The target is the toxin RelE2 from Burkholderiaceae: MTVTVEWTATALLNLADILDYVREQSPQGADTLAVEIQAKTGRIAADPKLFRVGRVRGTREAVVTENYLLVYRIVGDVAQILNVLHTRRQWPAHKGRR

The starting design is an antibody Fv with no reliably predicted placement on it: VH: QVQLQESGPGLVKPSETLSLTCTVSGFSIRDYRLHWVRQAPGKGLEWLGVIKGNRGTYYNTPFTSRLTISVDTSKNQFSLKLSSVTAADTAVYYCARQKKGVLDHWGQGTLVTVSS VL: EIVLTQSPDFQSVTPKEKVTITCRASQSFIIVFHWYQQKPDQSPKLLIKHILVLHSGIPSRFSGSGSGTDFTLTINSLEAEDAATYYCQQFGIHRSTFGQGTKLEIK

Modelled complex:
């Protein structure tokens, strides 16, 4: 059963910051990351339980690259992208700016 | 303070080349993507293209054969050349800086009229 | 090419009312999306960045929302100085496009 993918405001702002950071280092790298995120959200939509159970209860984590992952939850027929994180970053993120 | 200012001839004859320069201050053009956008009288904004230093250019599809965007880092300037102009190219031309995925600063714009 | 279609093209509104402007993209999965305000004889000004973040100095009566192909600019309690033309913009991988614009007039 497929689901619709939706993004939270937090996830969109973090993605924008990540893409800008990567683009400043490598424009090609930013383009590649954007394509891989799109591909990963497509896989989440097709099979929302494919990826591992996340560190926060009720969430799942999908690795996009060596450096980035998506945190999402399944609510009804919606997979909600809650955040985009660097793989070294601690989640949940109340103190995660460190 | 970030500033961008367009300059160039306000009148260009049909079939000739429209040439504009954007002079920037408050930042180095090497560090940012830089855009040209135009607006025909009474019409909407039309994105023309972008350049970042020596990383190359990307042009809006209808303009790929006529448009050249180039940079002169020593003068902190970038330029637009549009060849074979017609009356349809009459517009206010803006330069703008891209920072963090946004056009955060725009020049004042300069009107270029294509007329015989 | 991604086409952005705004609605309405024009709207005449009464001060203090709520105004909603929409922007629809021809392709899904747009993640770089902004709103600009342009007053007569002025250059465009950034209004809302990254779908929902107000640019510095923009009054809180402005808000943005949306995802996928459908995006909305909302002005709560419109003021006279909000008479302007509003443009949506997206950035693709290499190219950008603007919507055709929505002109707001104050009665």
């Amino acid at each position: 059963m497929t689901v619709t993918v939706e993004w939270t405001a937090t996830a969109l702002l973090n993605l924008a910051d990540i893409l800008d950071y990567v683009r400043e280092q490598s424009p090609q790298g930013a383009d590649t990351l954007a394509v891989e995120i799109q591909a990963k959200t497509g896989r989440i939509a097709a099979d929302p339980k494919l990826f591992r159970v996340g560190r926060v209860r009720g969430t799942r984590e999908a690795v996009v690259t060596e450096n980035y992952l998506l945190v999402y939850r399944i609510v009804g027929d919606v997979a909600q992208i809650l955040n985009v994180l660097h793989t070294r970053r601690q989640w949940p993120a109340h103190k995660g700016r460190r | 303070q970030v500033q961008l200012q367009e300059s160039g001839p306000g009148l260009v004859k049909p079939s000739e080349t429209l040439s504009l320069t954007c002079t920037v201050s408050g930042f180095s053009i090497r560090d940012y993507r830089l855009h040209w956008v135009r607006q025909a009288p009474g019409k909407g904004l039309e994105w023309l293209g972008v350049i970042k230093g020596n990383r190359g250019t990307y042009y809006n599809t209808p303009f790929t054969s006529r448009l050249t965007i180039s940079v002169d880092t020593s003068k902190n300037q970038f330029s637009l050349k549009l060849s074979s102009v017609t009356a349809a190219d009459t517009a206010v031309y803006y330069c703008a800086r891209q920072k963090k995925g946004v056009l955060d600063h725009w020049g004042q714009g300069t009107l270029v009229t294509v007329s015989s | 090419e991604i086409v952005l279609t705004q609605s309405p093209d024009f709207q005449s509104v009464t001060p203090k009312e709520k105004v909603t402007i929409t922007c629809r993209a021809s392709q899904s999965f747009i993640i770089v999306f902004h709103w600009y305000q342009q007053k007569p004889d002025q250059s465009p000004k950034l209004l809302i960045k990254h779908i929902l973040v107000l640019h510095s100095g923009i009054p809180s009566r402005f808000s943005g929302s949306g995802s996928g192909t459908d995006f909305t600019l909302t002005i709560n309690s419109l003021e006279a100085e909000d008479a302007a033309t509003y443009y949506c913009q997206q950035f693709g991988i290499h190219r950008s496009t603007f919507g055709q614009g929505t002109k707001l007039e104050i009665k």

All structures and outcomes here are computed predictions, plausible but never checked by measurement. Binder residues are marked VH or VL, unmarked residues belong to the target, and numbering is sequential along each chain. Each candidate is compared with its parent, the best design so far.

## Candidate 1

With no dependable contacts to go on, what does VH K100Y + VH G101H + VL F29T do?

Predicted affinity falls, and the parent stays. The placement remains uncertain, so contacts cannot explain why.

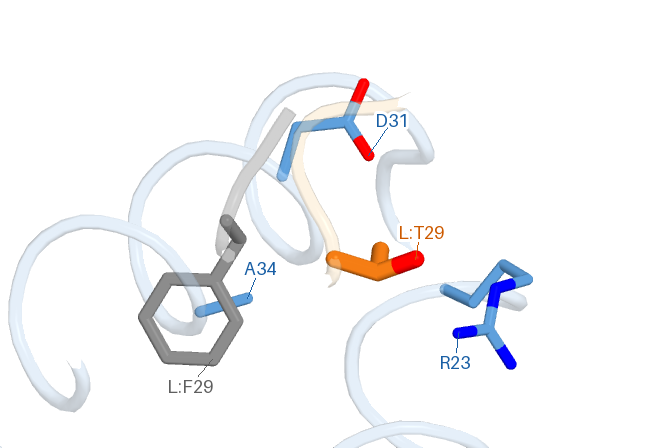
VL F29T is overlaid near Arg23, Asp31 and Ala34, with the old side chain gray, the new orange and target residues blue. In every panel, a dashed line is a polar contact in that particular model; the description keeps to bonds found in a majority of the models.

## Candidate 2

How does VH R33K + VH R55Y + VL L52N fare, again at positions without known partners?

The edits are dropped because predicted affinity falls. No trustworthy pose emerges to suggest a cause.

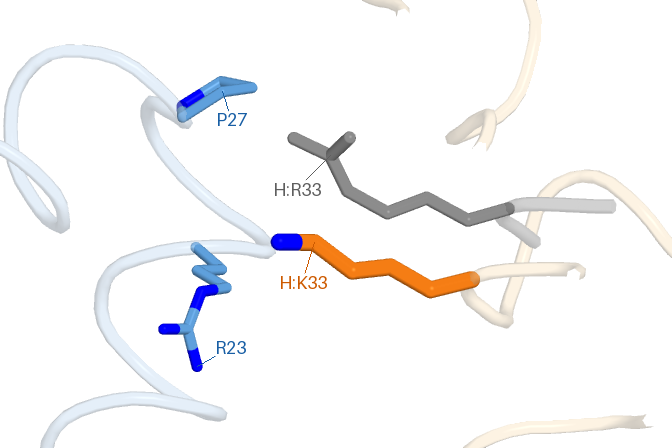
VH R33K is shown with Arg23 and Pro27.

## Candidate 3

VH Gly101, in CDR-H3, has no established contact. What follows from VH G101L alone?

Predicted affinity rises, making this the parent. VH Leu101 rests against Leu19, and probably helps by supplying a hydrophobic anchor and restricting a flexible loop.

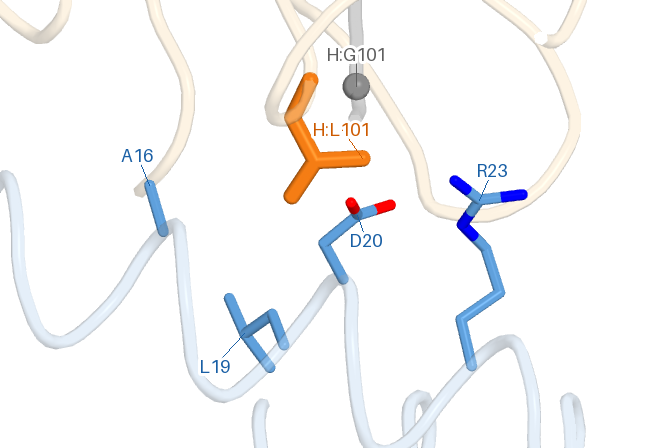
VH G101L is shown with Ala16, Leu19, Asp20 and Arg23.

## Candidate 4

VH Lys52 forms a salt bridge with Glu24, VL Phe29 meets Gln38, and VL Leu52 covers Ala9 and Leu12. What comes of VH K52R + VL F29V + VL L52S?

Predicted affinity falls, so the parent stands. Arginine preserves the bridge, but both smaller VL residues only graze the target, and VL Ile51 leaves Leu12. Lost packing is the likely cost.

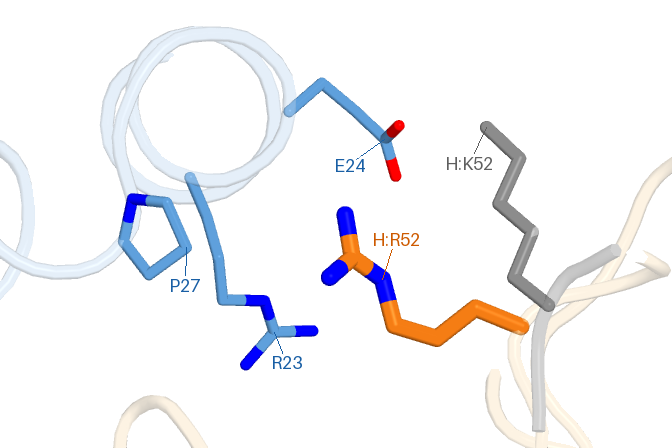
VH K52R appears with Arg23, Glu24 and Pro27.

## Candidate 5

VL Ile31, in CDR-L1, lies against Ala34. What does VL I31F do?

Predicted affinity holds about level, and the parent is kept. The ring reaches Leu15, Ile37 and Gln38, but VL His94 loses a hydrogen bond to Asp31, perhaps cancelling the benefit.

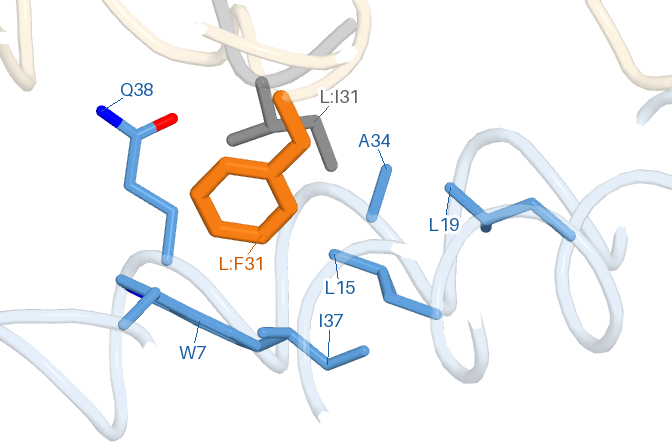
VL I31F appears with Leu15, Ala34, Ile37 and Gln38.

## Candidate 6

VL Ile31 still touches Ala34. In CDR-L3, VL Gly92 has no stable partner, while VL Ile93 meets Arg23, Ala30 and Asp31. How does VL I31F + VL G92Y + VL I93S compare?

Predicted affinity rises, and all three edits carry forward. VL Phe31 nestles among Trp7, Leu15, Ala34, Ile37 and Gln38. VL Tyr92 leans on Asp31, to which VL Ser93 hydrogen-bonds, although VH Lys100 loses its salt bridge with Asp17. A hydroxyl plausibly suits Asp31 better than isoleucine does, but no single edit can take the credit.

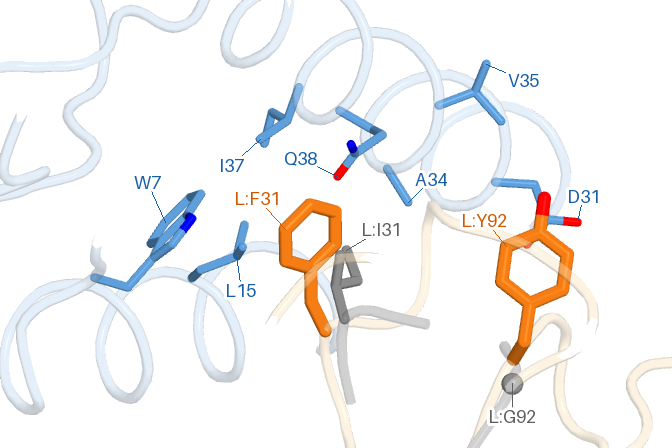
VL I31F + VL G92Y is shown with Trp7, Leu15, Asp31 and Gln38.

## Candidate 7

VH Leu101 now contacts Ala16 and Asp20, VL Phe29 touches Val35, and VL Phe31 covers the patch around Trp7. What happens with VH L101M + VL F29I + VL F31G?

This becomes the parent, as predicted affinity rises. Methionine keeps leucine's partners, while both new VL residues hardly reach the target. VH Arg33 and VH Gln98 gain hydrogen bonds to Asp20, and VH Tyr58 meets Pro27.

In this design VL Ile30 occupies the Trp7 patch, and VL Tyr92 lies against Leu19 and Ala34. Removing two bulky rings may let the loops settle better, though the edits' contributions cannot be separated.

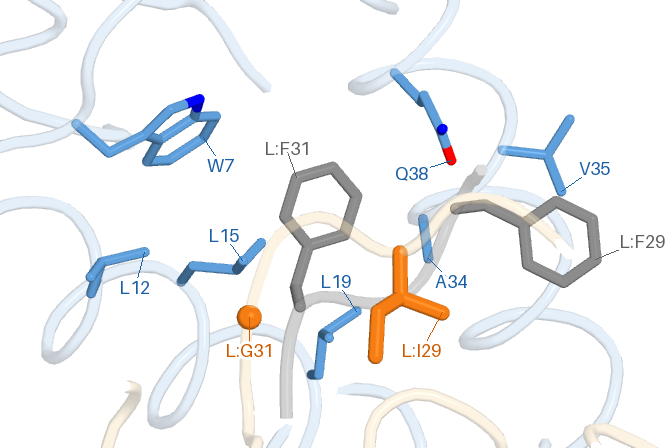
VL F31G + VL F29I is shown with Leu12, Leu15, Val35 and Gln38.

## Candidate 8

VH Lys52 pairs with Glu24, VL Ser28 hydrogen-bonds to Gln38, and VL Ile30 contacts Trp7, Leu15, Ile37 and Gln38. Where does VH K52Y + VL S28D + VL I30L lead?

Predicted affinity falls, and the edits are discarded. Both VL positions retain their partners, but VH Tyr52 trades the salt bridge for packing against Arg23 and Pro27. Losing the charge pair may outweigh that packing.

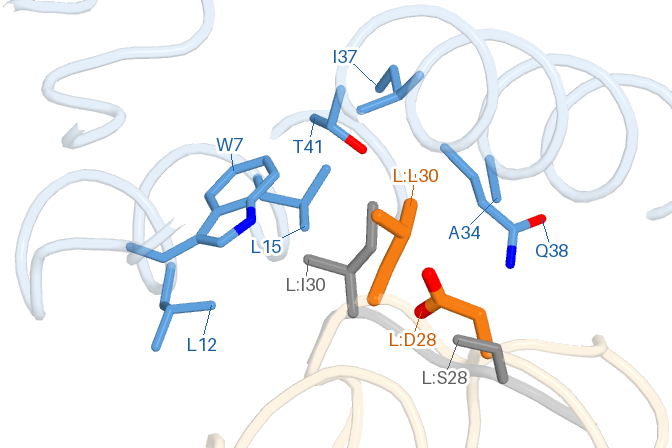
VL I30L + VL S28D appears with Trp7, Leu15, Ile37 and Gln38.

## Candidate 9

VH Arg33, in CDR-H1, holds Asp20 by a salt bridge and a hydrogen bond. VL Ile30 fills the Trp7 patch, and VL His94 touches Arg23 and Pro27 while hydrogen-bonding to Asp31. What does VH R33A + VL I30F + VL H94V do?

Predicted affinity falls sharply, leaving the parent in place. Alanine makes no lasting contact, phenylalanine misses Leu15 and Ile37, and valine holds Asp31 only through its own backbone. VH Gln98 also releases Asp20, so polar and hydrophobic losses probably add up.

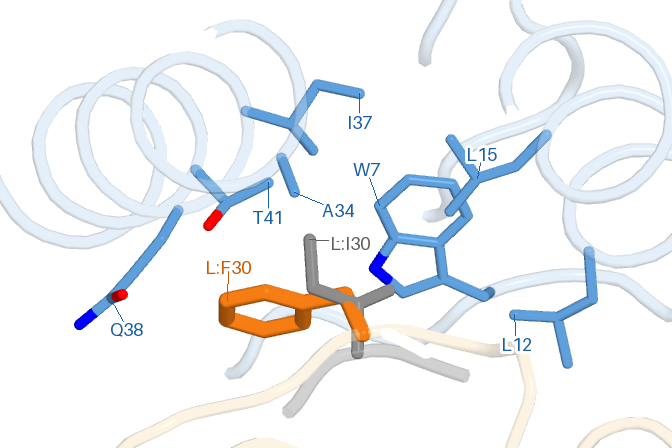
VL I30F appears with Trp7, Leu15, Ile37 and Gln38.

## Candidate 10

VH Arg33 grips Asp20, VH Tyr58 rests on Pro27, and VL His94 bonds to Asp31. How does VH R33Y + VH Y58Q + VL H94A fare?

The parent stays, since predicted affinity falls. Both VH replacements merely brush the target, and alanine cannot offer Asp31 a side-chain hydrogen bond. A looser hold on the two aspartates is a likely cause.

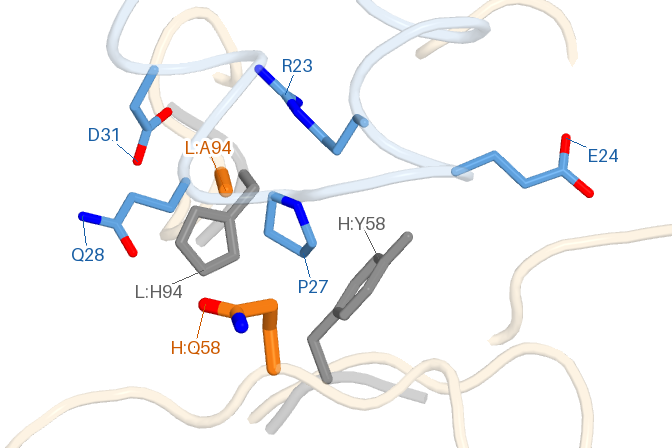
VL H94A + VH Y58Q is shown with Arg23, Pro27 and Asp31.

## Candidate 11

VL Ser28 bonds to Gln38, VL Ile29 grazes it, and VL Leu52, in CDR-L2, covers Ala9 and Leu12. What follows from VL S28H + VL I29R + VL L52I?

A large fall in predicted affinity rules these edits out. Their own contacts persist and do not explain it. Elsewhere, hydrogen bonds to Asp20 and Arg23 vanish, suggesting that the Fv shifts.

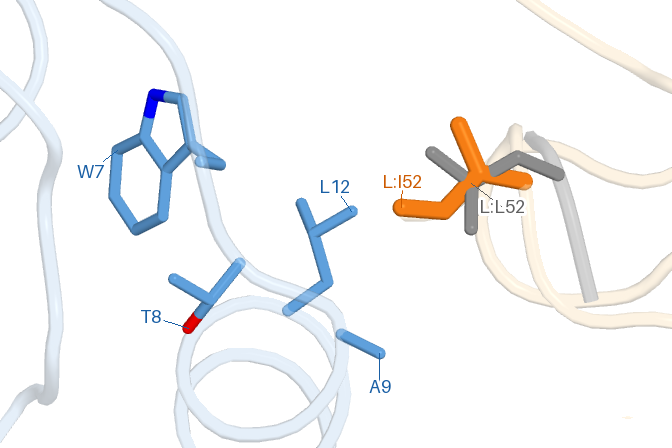
VL L52I is shown with Trp7, Ala9 and Leu12.

## Candidate 12

VH Met101 lies across Ala16 and Asp20. What is the effect of VH M101N alone?

Predicted affinity falls steeply, so methionine stays. Asparagine hydrogen-bonds to the Ala16 backbone but gives up the packing, while VH Arg33 and VH Gln98 lose hydrogen bonds to Asp20. A nonpolar side chain here seems to support the surrounding polar contacts.

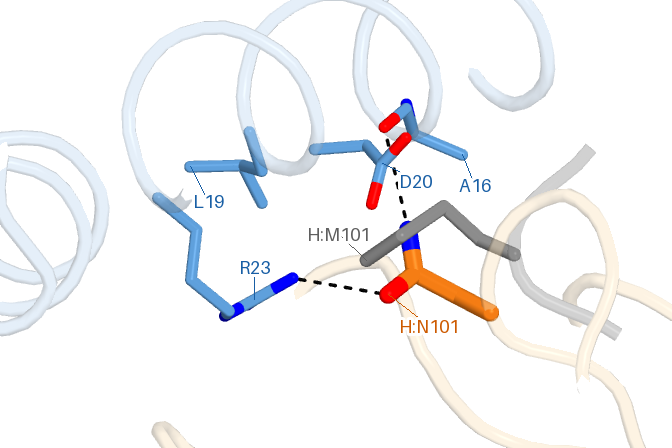
VH M101N appears with Ala16, Leu19 and Asp20.

## Candidate 13

VH Arg33 pairs with Asp20, and VL Leu52 meets Ala9 and Leu12. VL Tyr92 touches Leu19 and hydrogen-bonds to Arg23, Ala34 and Gln38. What comes of VH R33G + VL L52K + VL Y92L?

Predicted affinity falls far below that of the parent, which is retained. VL Lys52 adds a bond to the Trp7 backbone, but VH Gly33 and VL Leu92 find no stable partners. Losing those anchors probably dominates.

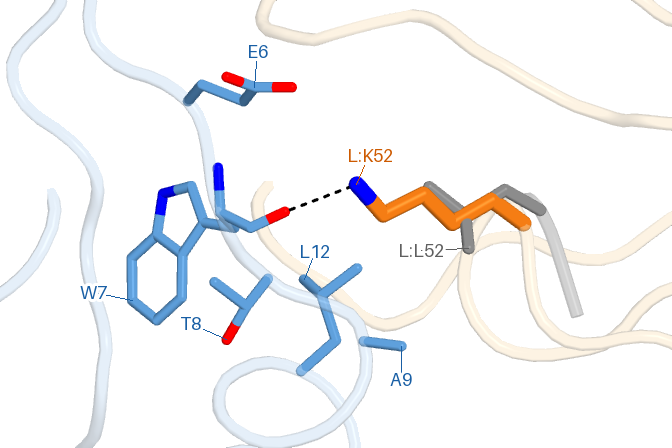
VL L52K appears with Trp7, Thr8, Ala9 and Leu12.

## Candidate 14

VH Tyr58, in CDR-H2, meets Pro27, VL Val53 skims Ala9, and VL Tyr92 spans Leu19 and Ala34. How does VH Y58P + VL V53Y + VL Y92N compare?

The set is rejected, with predicted affinity falling heavily. VL Tyr53 engages Ala9, but proline abandons Pro27, and VL Asn92 keeps only its backbone bond to Arg23. The smaller residues apparently lack the reach of the tyrosines they replace.

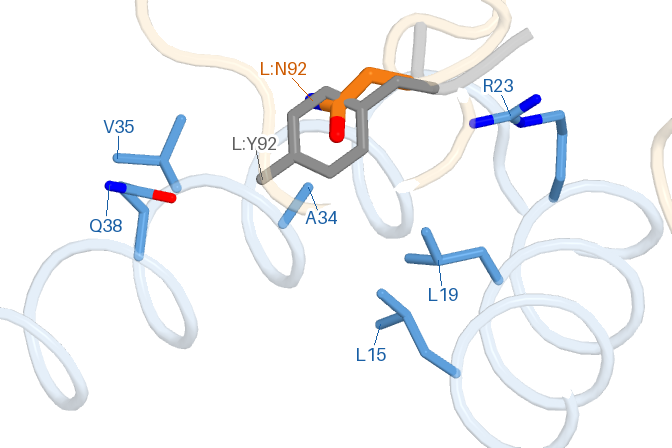
VL Y92N is shown with Leu19, Arg23, Ala34 and Gln38.

## Candidate 15

VH Arg33 holds Asp20, VL Gly31 brushes Leu12 and Leu15, and the VL Phe91 backbone bonds to Arg23. What does VH R33S + VL G31S + VL F91P do?

Predicted affinity falls greatly, and the parent remains. VL Ser31 gains packing against Leu15, but the Asp20 and Glu24 salt bridges disappear, as does the bond from VL position 91. These polar losses likely outweigh the gain.

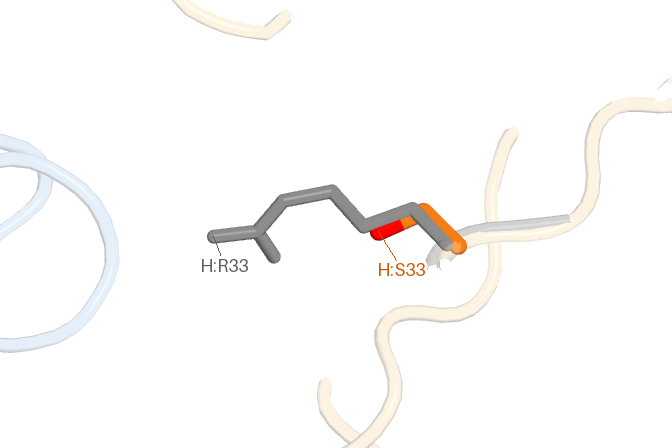
VH R33S is overlaid, with no target residue near enough to draw.

## Candidate 16

VH Arg33 and VH Met101 both contact Asp20, while VL His94 meets Arg23, Pro27 and Asp31. What happens with VH R33N + VH M101W + VL H94W?

Predicted affinity falls by a wide margin, so the edits are dropped. VH Trp101 bonds to Asp20 but leaves Ala16, VH Asn33 loses touch with the target, and VL Trp94 retains only Arg23. Lost charge and added bulk may both contribute.

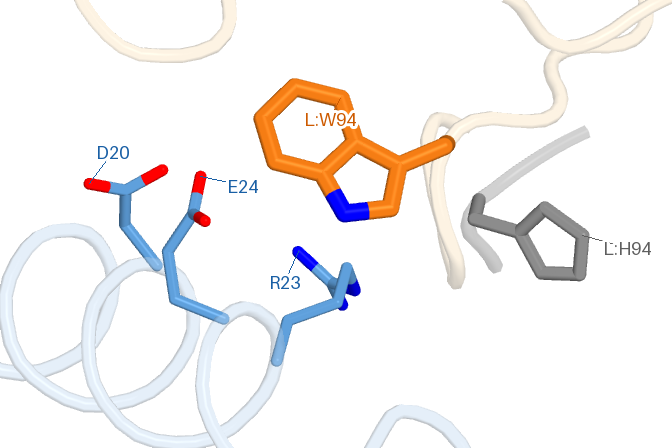
VL H94W is overlaid near Asp20, Arg23 and Glu24.

## The resulting design

Candidate 7 is the best overall, with a confidently modelled interface and predicted affinity far above the start. Its net edits are VH G101M + VL F29I + VL I31G + VL G92Y + VL I93S.

Its sequence is: VH: QVQLQESGPGLVKPSETLSLTCTVSGFSIRDYRLHWVRQAPGKGLEWLGVIKGNRGTYYNTPFTSRLTISVDTSKNQFSLKLSSVTAADTAVYYCARQKKMVLDHWGQGTLVTVSS VL: EIVLTQSPDFQSVTPKEKVTITCRASQSIIGVFHWYQQKPDQSPKLLIKHILVLHSGIPSRFSGSGSGTDFTLTINSLEAEDAATYYCQQFYSHRSTFGQGTKLEIK

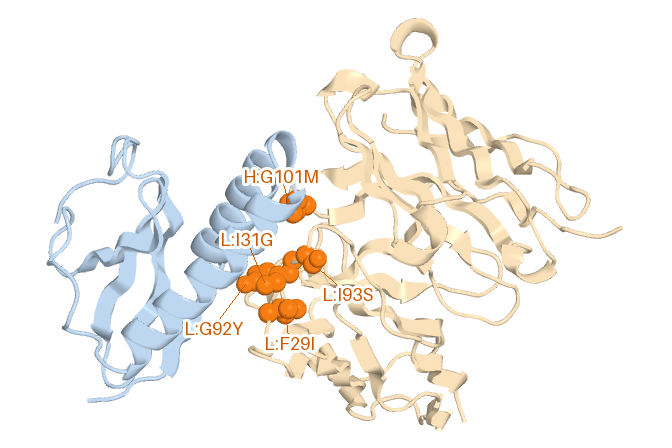
The whole complex shows the target in pale blue, the binder in pale orange and the changed side chains as orange spheres.

## What the target wants

The predictions favor positive charges and hydrogen-bond donors facing the target's acidic helical surface: VH Arg33 and VH Gln98 at Asp20, VH Lys52 at Glu24, VH Lys100 at Asp17, and VL His94 at Asp31.

They also favor medium-sized nonpolar side chains, with VH Met101 against Ala16, VL Ile30 in the Trp7 patch, and VL Ile51 and VL Leu52 over Leu12. VH Tyr58 covers Pro27, while VL Tyr92 combines packing with hydrogen bonds. The evidence is cleanest at VH position 101, since most other preferences rest on combined edits.

The changes to avoid, by these predictions, are a small polar residue at VH position 101, removing the charge of VH Arg33 or VH Lys52, shrinking VL Tyr92, and replacing VL His94 with a side chain that no longer bonds to Asp31. Extra aromatic bulk in CDR-L1 brings no dependable benefit, even when it touches more of the target.